# Fitting a nanobody to a loop on a HicA-related protein

A loop of glycines and greasy side chains poses a chemical problem: its hydrophobic groups favor burial, but any backbone polar groups buried with them need hydrogen-bond partners. Such a loop, flanked by helices, forms our site on a HicA-related toxin-antitoxin protein from Hyphomicrobiales. All structures and binding effects here are predictions, and none is measured.

Target sequence: MPLPGEDAGAPVPMSSKRLEKMRTNPRNDWTIEDIVKVCRDLGMNCHRPSSGSHYTVSSGFLVGALTVPYKRPIKPVYIRQLVSLADAHVRASSGGAGE

Starting nanobody: QVQLQESGGGLVQPGGSLRLSCAASGSISRNNVMGWYRQTPGNQRELVATISSGGNIYYADSLKGRFTISRENAENTVYLQMNSLKPEDTAIYYCKYSTTKRWRVGPTYWGQGTQVTVSS

This is the structural model for those sequences.
Amino acid sequence: MPLPGEDAGAPVPMSSKRLEKMRTNPRNDWTIEDIVKVCRDLGMNCHRPSSGSHYTVSSGFLVGALTVPYKRPIKPVYIRQLVSLADAHVRASSGGAGE
Amino acid sequence: QVQLQESGGGLVQPGGSLRLSCAASGSISRNNVMGWYRQTPGNQRELVATISSGGNIYYADSLKGRFTISRENAENTVYLQMNSLKPEDTAIYYCKYSTTKRWRVGPTYWGQGTQVTVSS
């Protein structure tokens, strides 16, 4: 185990208090603006198409994307999927140290 | 097994430009992420930019839009266009390759590095 405060070449992961609230309560009254704020805090891509009723969320460290309808409230299934993607994003951004 | 070959480094004056290339060969996965990191003596490697085989991109905030990452999937090659270079960009630039599946990151491979020196 590395000593506290030492990092073997991986960036320090960003964090989001909002993401942790989403993890514990995906049924809360979450909005697309909450998702945008989580993406901004973590450095994930969040893109609104010029037309349509959804946002696309992705990570530059991963292949693929999550499509989220933006009708309020955001259904819990999409909140849980966002949490899963965000967790993978954070792991991938720090993964250089783990190998 | 994956091998990475960087090229395009060198000596350039402040304000100049360089284009780094990294070609991946070997057992290349369809779903992968390639990117660039840099390192100065006595410091940890610093993320510069990444790009997935699907086109998802990430840039470190410190670059202020001076660098552009791109890739050619048919050639398994990633590029870093570096413009408006500053002395603080002087570093060894390393190419990184990782596989990914269902949002899991697999084994990571690093190139040997290419030196970029920005000096008058």
């Amino acid at each position: 185990m590395p000593l506290p405060g030492e990092d073997a070449g991986a960036p320090v992961p960003m964090s989001s208090k909002r993401l942790e609230k989403m993890r514990t309560n995906p049924r809360n009254d979450w909005t697309i603006e909450d998702i945008v704020k989580v993406c901004r805090d973590l450095g994930m891509n969040c893109h609104r198409p010029s037309s349509g009723s959804h946002y696309t969320v992705s990570s530059g460290f991963l292949v693929g994307a999550l499509t989220v309808p933006y009708k309020r409230p955001i259904k819990p299934v999409y909140i849980r999927q966002l949490v899963s993607l965000a967790d993978a994003h954070v792991r991938a951004s720090s993964g250089g140290a783990g190998e | 097994q994956v091998q990475l070959q960087e090229s395009g480094g060198g000596l350039v004056q402040p304000g100049g430009s360089l284009r780094l290339s990294c070609a991946a060969s070997g057992s290349i996965s369809r779903n992968n992420v390639m990117g660039w990191y840099r390192q100065t003596p006595g410091n940890q490697r610093e993320l510069v930019a990444t790009i997935s085989s699907g086109g998802n991109i990430y840039y470190a905030d410190s670059l202020k839009g001076r660098f552009t990452i791109s890739r050619e999937n048919a050639e398994n090659t990633v590029y870093l266009q570096m413009n408006s270079l500053k002395p603080e960009d002087t570093a060894i630039y390393y190419c990184k390759y990782s596989t990914t599946k269902r949002w899991r990151v697999g084994p990571t491979y690093w190139g040997q590095g290419t030196q970029v020196t920005v000096s008058s």

Numbering runs sequentially along each chain and follows no antibody scheme. At the start, the binder's CDR2 hydrogen-bonds to the backbone of the target loop, Ser59 to Gly64, while all three CDRs help cover the loop's Phe61, Leu62 and Val63. Each step makes one edit to the template, the best design so far.

## Step 1: T108S

Q: Would the binder be predicted to bind better or worse after T108S, in CDR3?

A: Neither, it should be similar. Residue 108 has no lasting contact with the target, with or without its methyl group. The binder's Tyr58 and Trp110 pick up the target's His89 and Glu99, respectively, to no clear benefit. The template stays.

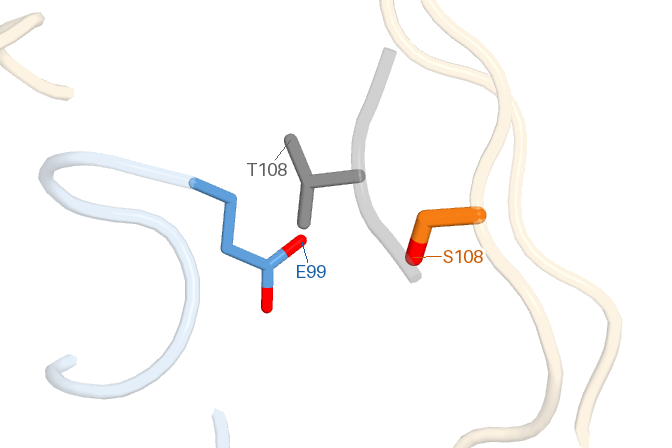
T108S near the target's Glu99, with the old side chain gray, the new one orange and target residues blue. In every panel, a dashed line is a polar contact in that particular model; the discussion ignores those that don't recur across predictions.

## Step 2: N56H

Q: What would you expect from N56H, in CDR2?

A: Expect weaker binding, likely. Asn56 hydrogen-bonds to the backbone of the target's Ser59, Leu62 and Gly64. With histidine, no reliable bound structure emerges. A ring probably cannot reproduce the compact amide's donor and acceptor geometry, and Asn56 stays.

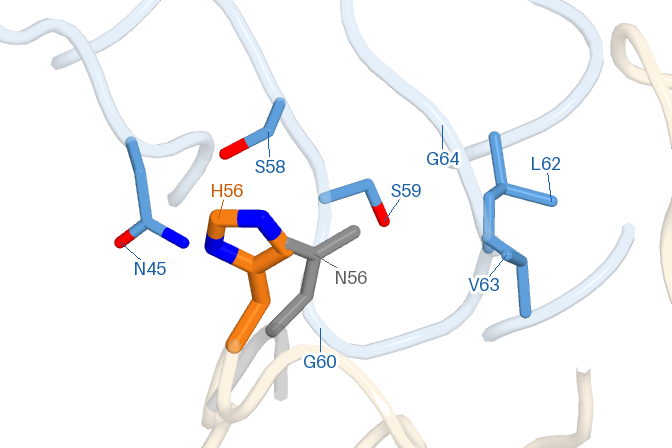
N56H beside the target's Ser59, Leu62 and Gly64.

## Step 3: V33T

Q: Does V33T, in CDR1, disrupt the modelled association with the target?

A: No, it looks essentially unaffected. Val33 rests against the target's Phe61 and Leu62. The similarly shaped threonine keeps Phe61 and hydrogen-bonds to its backbone, but loses Leu62, while the binder's Thr100 loses the target's Val63. These changes may cancel. The template keeps valine.

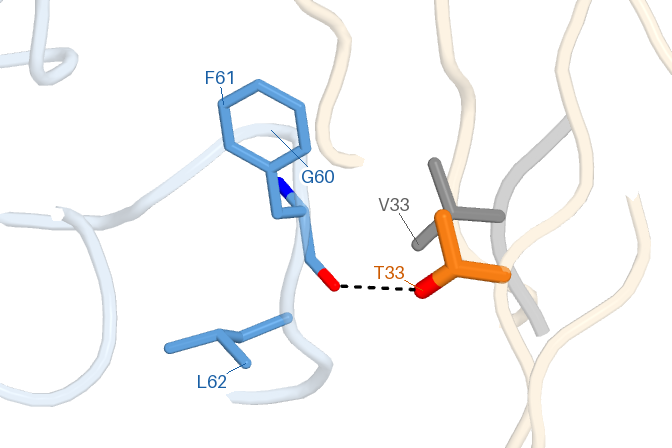
V33T with the target's Gly60, Phe61 and Leu62.

## Step 4: N31F

Q: Which is predicted to bind more tightly, the N31F variant or the template?

A: Neither; they look equivalent. Both side chains at this CDR1 position lean on the target's Val63, and the binder's Tyr58 loses the target's Gly60. The ring finds no additional partner, and the edit is dropped.

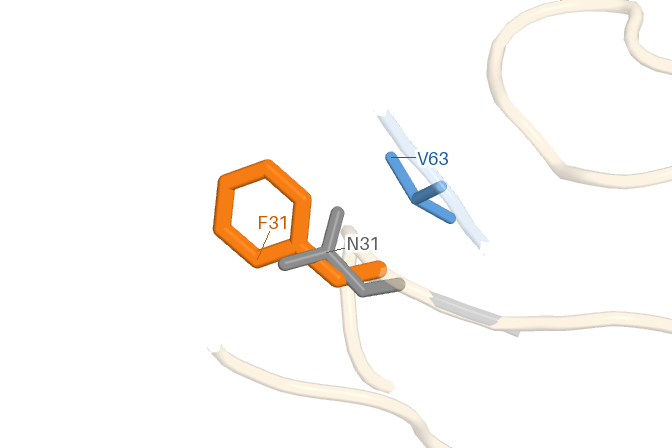
N31F next to the target's Val63.

## Step 5: T100M

Q: Weaker or stronger, by prediction: the binder with T100M?

A: Weaker. Thr100, in CDR3, sits against the target's Val63. Methionine might seem a natural partner for valine, but the complex can no longer be modelled with confidence. The longer chain may lack room, so threonine remains.

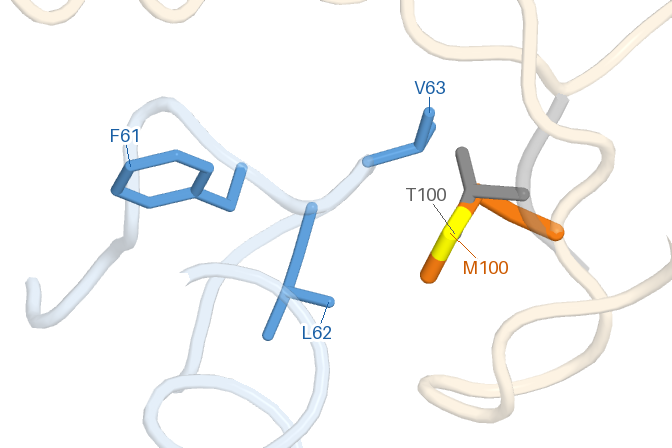
T100M with the target's Phe61, Leu62 and Val63.

## Step 6: N56Y

Q: In what direction, if any, would N56Y move predicted binding?

A: Downward. Tyrosine replaces the amide that ties CDR2 to the target's backbone, and the binder's placement becomes uncertain. As with histidine, a bulky ring seems a poor substitute even when it can hydrogen-bond. Asn56 is retained.

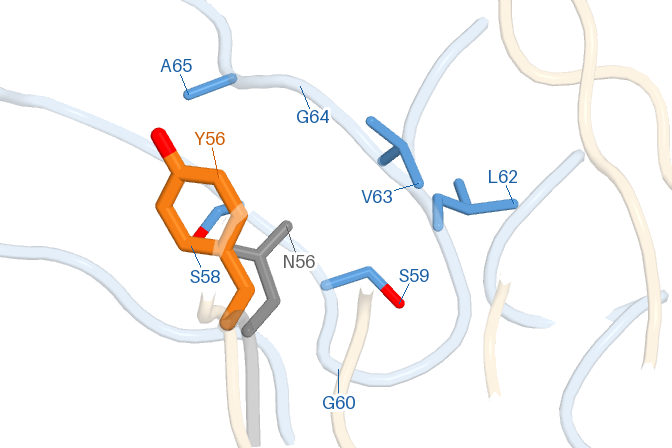
N56Y alongside the target's Ser59, Leu62 and Gly64.

## Step 7: T108I

Q: Should the binder do better or worse after T108I?

A: Neither, predicted binding is similar. Isoleucine grazes the target's Gly95, probably too lightly for its hydrophobicity to count. The binder's Trp110 gains the target's Glu99, while Tyr58 loses the target's Gly60. The template is unchanged.

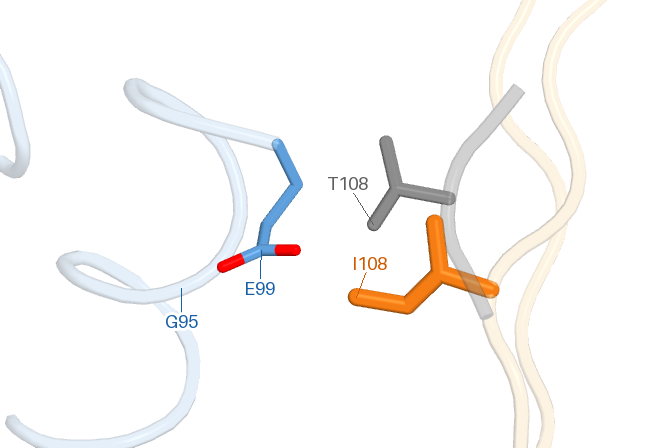
T108I near the target's Gly95 and Glu99.

## Step 8: I51L

Q: What would you expect if I51L were applied to CDR2?

A: Expect roughly unchanged binding. Both isomers only brush the target's Gly60, so moving the side chain's branch point alters little at the interface. Ile51 stays.

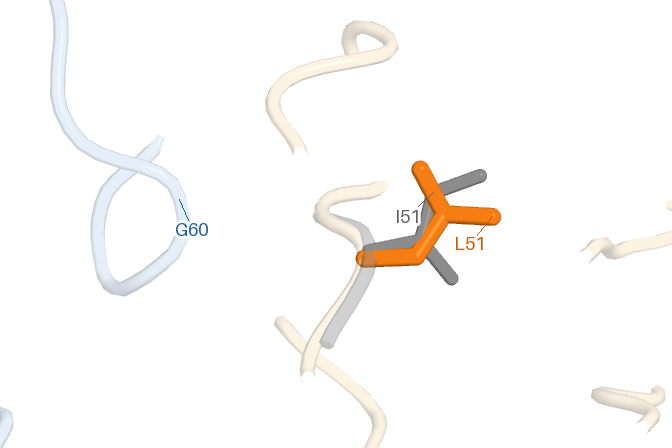
I51L near the target's Gly60.

## Step 9: V33F

Q: Is V33F predicted to disrupt association?

A: Yes, it is. Valine fits against the target's Phe61 and Leu62, whereas the phenylalanine variant has no dependable binding geometry. Since threonine is tolerated, size is the likelier problem than polarity. The edit is set aside.

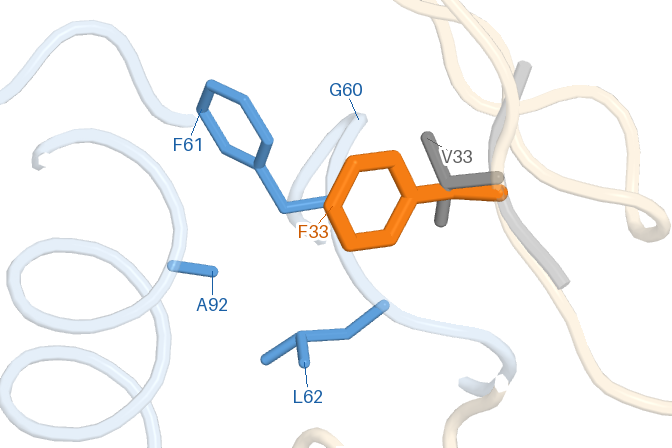
V33F with the target's Gly60, Phe61, Leu62 and Ala92.

## Step 10: S52T

Q: Compare the S52T variant with the template: which is modelled to bind more tightly?

A: The S52T variant, by a wide margin. Ser52, in CDR2, contacts only the target's Val63, while threonine reaches Gly60, Phe61, Leu62 and Val63. The added methyl plausibly fills a gap against the loop without sacrificing the hydroxyl.

Elsewhere, the binder's Arg45 and Tyr58 gain the target's Glu99 and His89, respectively, and the binder's Val33 loses Leu62. This variant becomes the template.

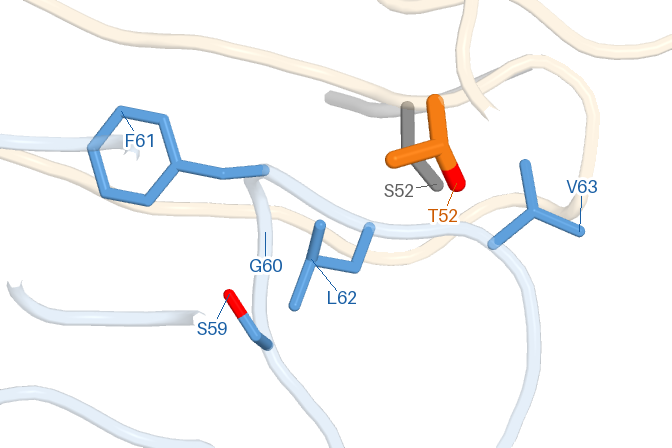
S52T beside the target loop from Ser59 to Val63.

## Step 11: R102K

Q: Is the binder with R102K, in CDR3, expected to be weaker or stronger?

A: Neither. Arginine only skims the target's Val63, and lysine keeps the charge but makes no persistent contact. The binder's Arg45 also lets go of the target's Glu99 at no evident cost. Arg102 remains.

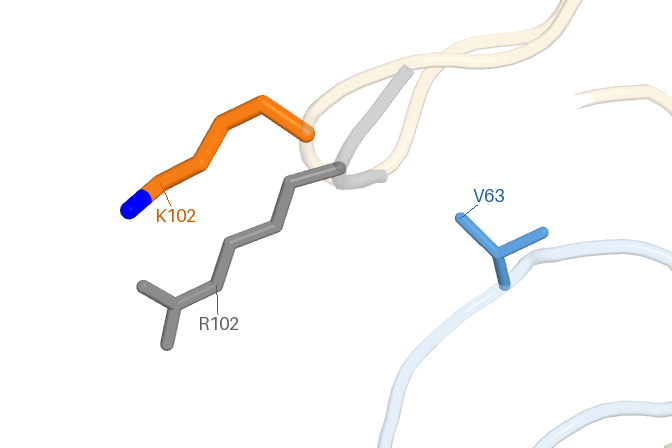
R102K near the target's Val63.

## Step 12: T100F

Q: Which way, if any, would T100F move predicted binding?

A: Sharply downward. Replacing the small threonine beside the target's Val63 with a rigid ring leaves no trustworthy model of the complex. Together with methionine, this suggests a cramped spot that may also favor a hydroxyl. The template keeps Thr100.

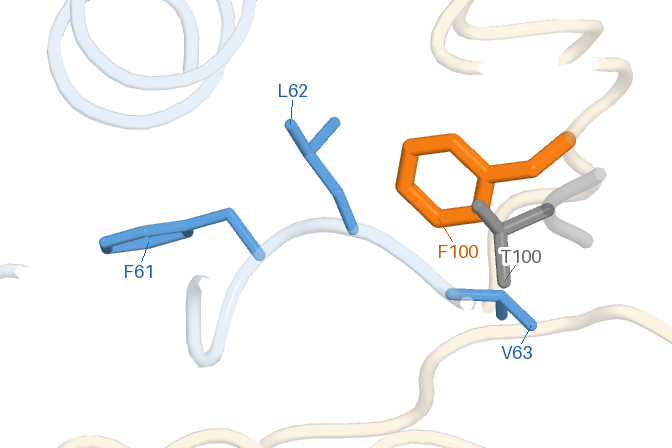
T100F with the target's Phe61, Leu62 and Val63.

## Step 13: T108S

Q: With Thr52 in place, would T108S make predicted binding better or worse?

A: Better. Residue 108 still makes no regular contact, but other parts of CDR3 do. The binder's Thr100 hydrogen-bonds to the backbone of the target's Phe61, Lys101 forms a backbone-to-backbone bond with the target's Val63, and Val105 meets Phe61. The binder's Thr52 and Thr100 stop nestling against Val63, and its Arg45 loses Glu99.

The effect is presumably indirect, perhaps through the shape of CDR3. It also appears to depend on context, since the same edit is neutral in step 1. Ser108 joins the template.

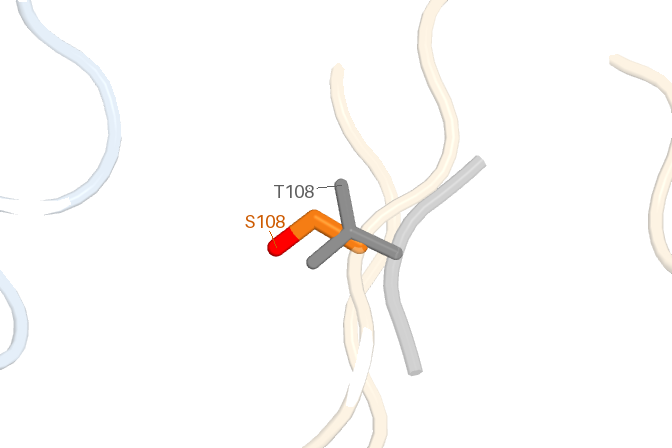
T108S, with no target residue close enough to draw.

## Step 14: T100S

Q: What would you expect from T100S?

A: Expect about the same binding. Serine keeps threonine's hydrogen bond to the target's Phe61 backbone and adds one to the Val63 backbone. The binder's Thr52 regains Val63, but the new contacts of Lys101 and Val105 disappear. The trade looks even, and Thr100 stays.

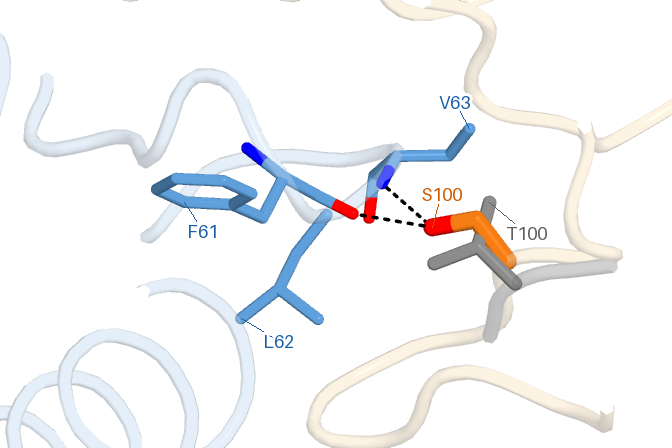
T100S with the target's Phe61, Leu62 and Val63.

## Step 15: Y58H

Q: Does Y58H, in CDR2, disrupt the computed association?

A: Yes, it weakens it. Tyr58 spans the target's Met14, Gly43, Gly60, Phe61 and His89. Histidine hydrogen-bonds to the Gly43 backbone but no longer reaches Met14 or His89, and the binder's Lys101 and Val105 lose their holds on the loop. Broad aromatic coverage seems worth more here than an added bond. Tyrosine is kept.

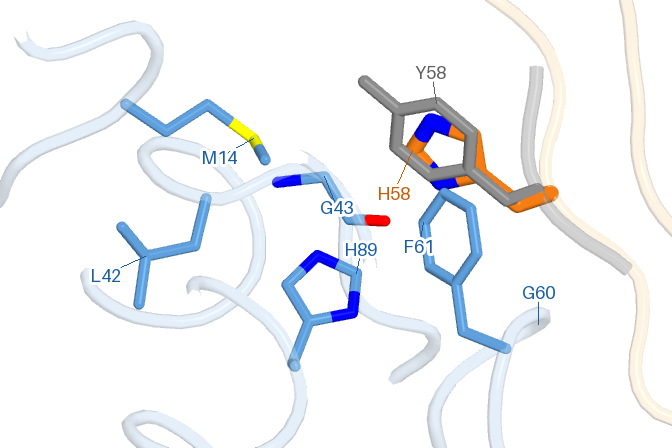
Y58H among the target's Met14, Gly43, Gly60, Phe61 and His89.

## Step 16: G54D

Q: Which should bind more tightly, the G54D variant or the template?

A: The G54D variant, according to the prediction. Gly54, in CDR2, has no stable contact. Aspartate lies against the target's Val63 and hydrogen-bonds to the Gly64 backbone, a suitable job for a short carboxylate, which can accept a bond from a backbone NH.

The binder's Thr52 and Trp103 gain the target's Val63 and Leu62, respectively. The step 13 contacts of Thr100, Lys101 and Val105 vanish, but the firmer CDR2 grip apparently outweighs them. Asp54 enters the template.

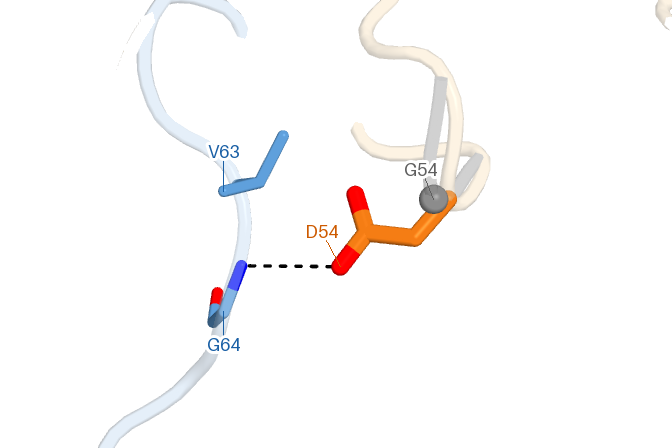
G54D beside the target's Val63 and Gly64.

## Step 17: T100S

Q: Weaker or stronger, as modelled: T100S on the Asp54 template?

A: Neither. Thr100 now only grazes the target's Phe61, Leu62 and Val63. Serine settles against Val63 and hydrogen-bonds to its backbone, yet brings no clear gain. Either small hydroxyl residue seems to serve, and threonine stays.

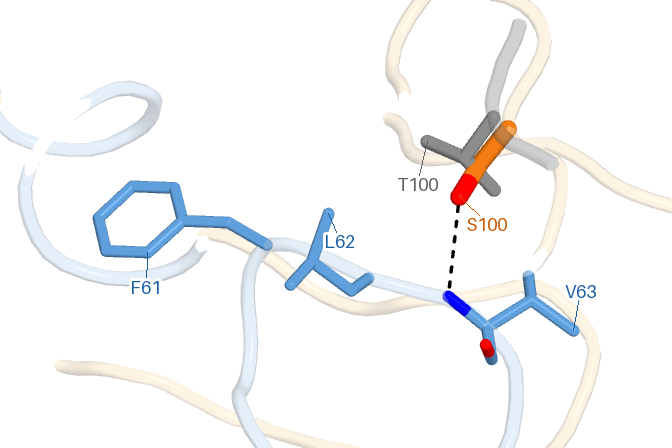
T100S on the Asp54 template, with the target's Phe61, Leu62 and Val63.

## Step 18: R30S

Q: In what direction, if any, would R30S shift predicted binding?

A: It stays put. Neither residue at this CDR1 position holds on to the target, which probably explains why losing the positive charge matters so little. The template keeps Arg30.

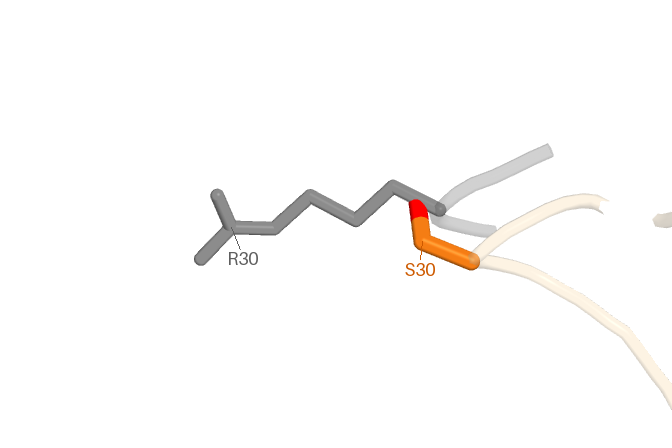
R30S, with no target residue near enough to show.

## Step 19: V33I

Q: Would you expect better or worse binding after V33I?

A: Worse, in the model. Isoleucine contacts the target's Phe61 just as valine does, but the binder's Thr52 loses Gly60 and Phe61. The extra carbon may crowd Thr52 away from the loop, consistent with the size limit suggested by phenylalanine. Val33 stays.

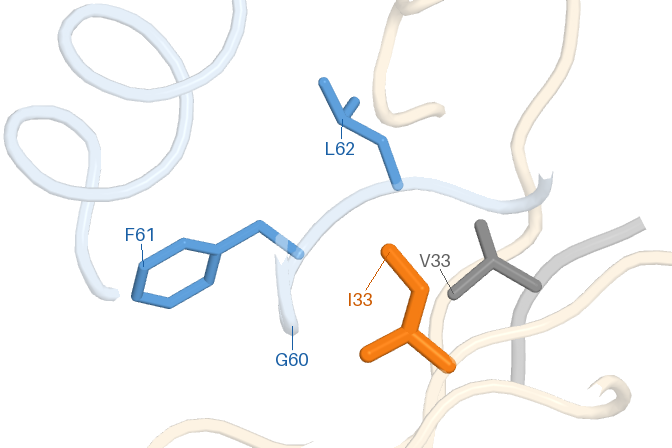
V33I with the target's Gly60, Phe61 and Leu62.

## What this target wants

The best design carries S52T, G54D and T108S. It is predicted to bind far better than the starting nanobody, with a confidently modelled interface.

Final sequence: QVQLQESGGGLVQPGGSLRLSCAASGSISRNNVMGWYRQTPGNQRELVATITSDGNIYYADSLKGRFTISRENAENTVYLQMNSLKPEDTAIYYCKYSTTKRWRVGPSYWGQGTQVTVSS

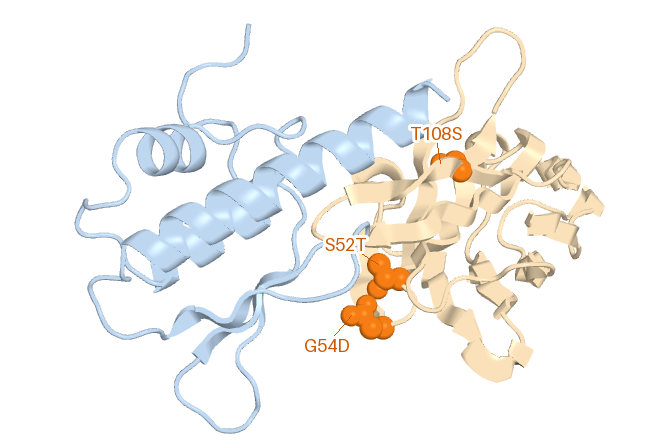
The whole final complex, with the target pale blue, the binder pale orange and the side chains that differ from the start as orange spheres.

The predictions favor a CDR2 that pairs with the target loop's backbone while covering its hydrophobic side chains. Compact polar residues supply the bonds: the binder's Thr50 to Gly60, Asp54 to Gly64, and Asn56 to Ser59, Leu62 and Gly64. Threonine at 52 fits along the loop, and Tyr58 provides a broad aromatic surface reaching the target's His89.

Around this core, the binder's Val33 and Leu47 flank the target's Phe61, and Trp103 covers Leu62 and Leu85. The binder's Ile57 backbone bonds to the target's Asn45, and Lys96 forms a salt bridge with the target's Glu99. Of these supporting positions, only 33 is tested.

The predictions also favor valine or threonine at binder position 33, threonine or serine at 100 and, once Thr52 is present, serine at 108. They argue against rings at 56, histidine at 58 and larger side chains at 33 or 100, where added hydrophobic bulk consistently weakens modelled binding.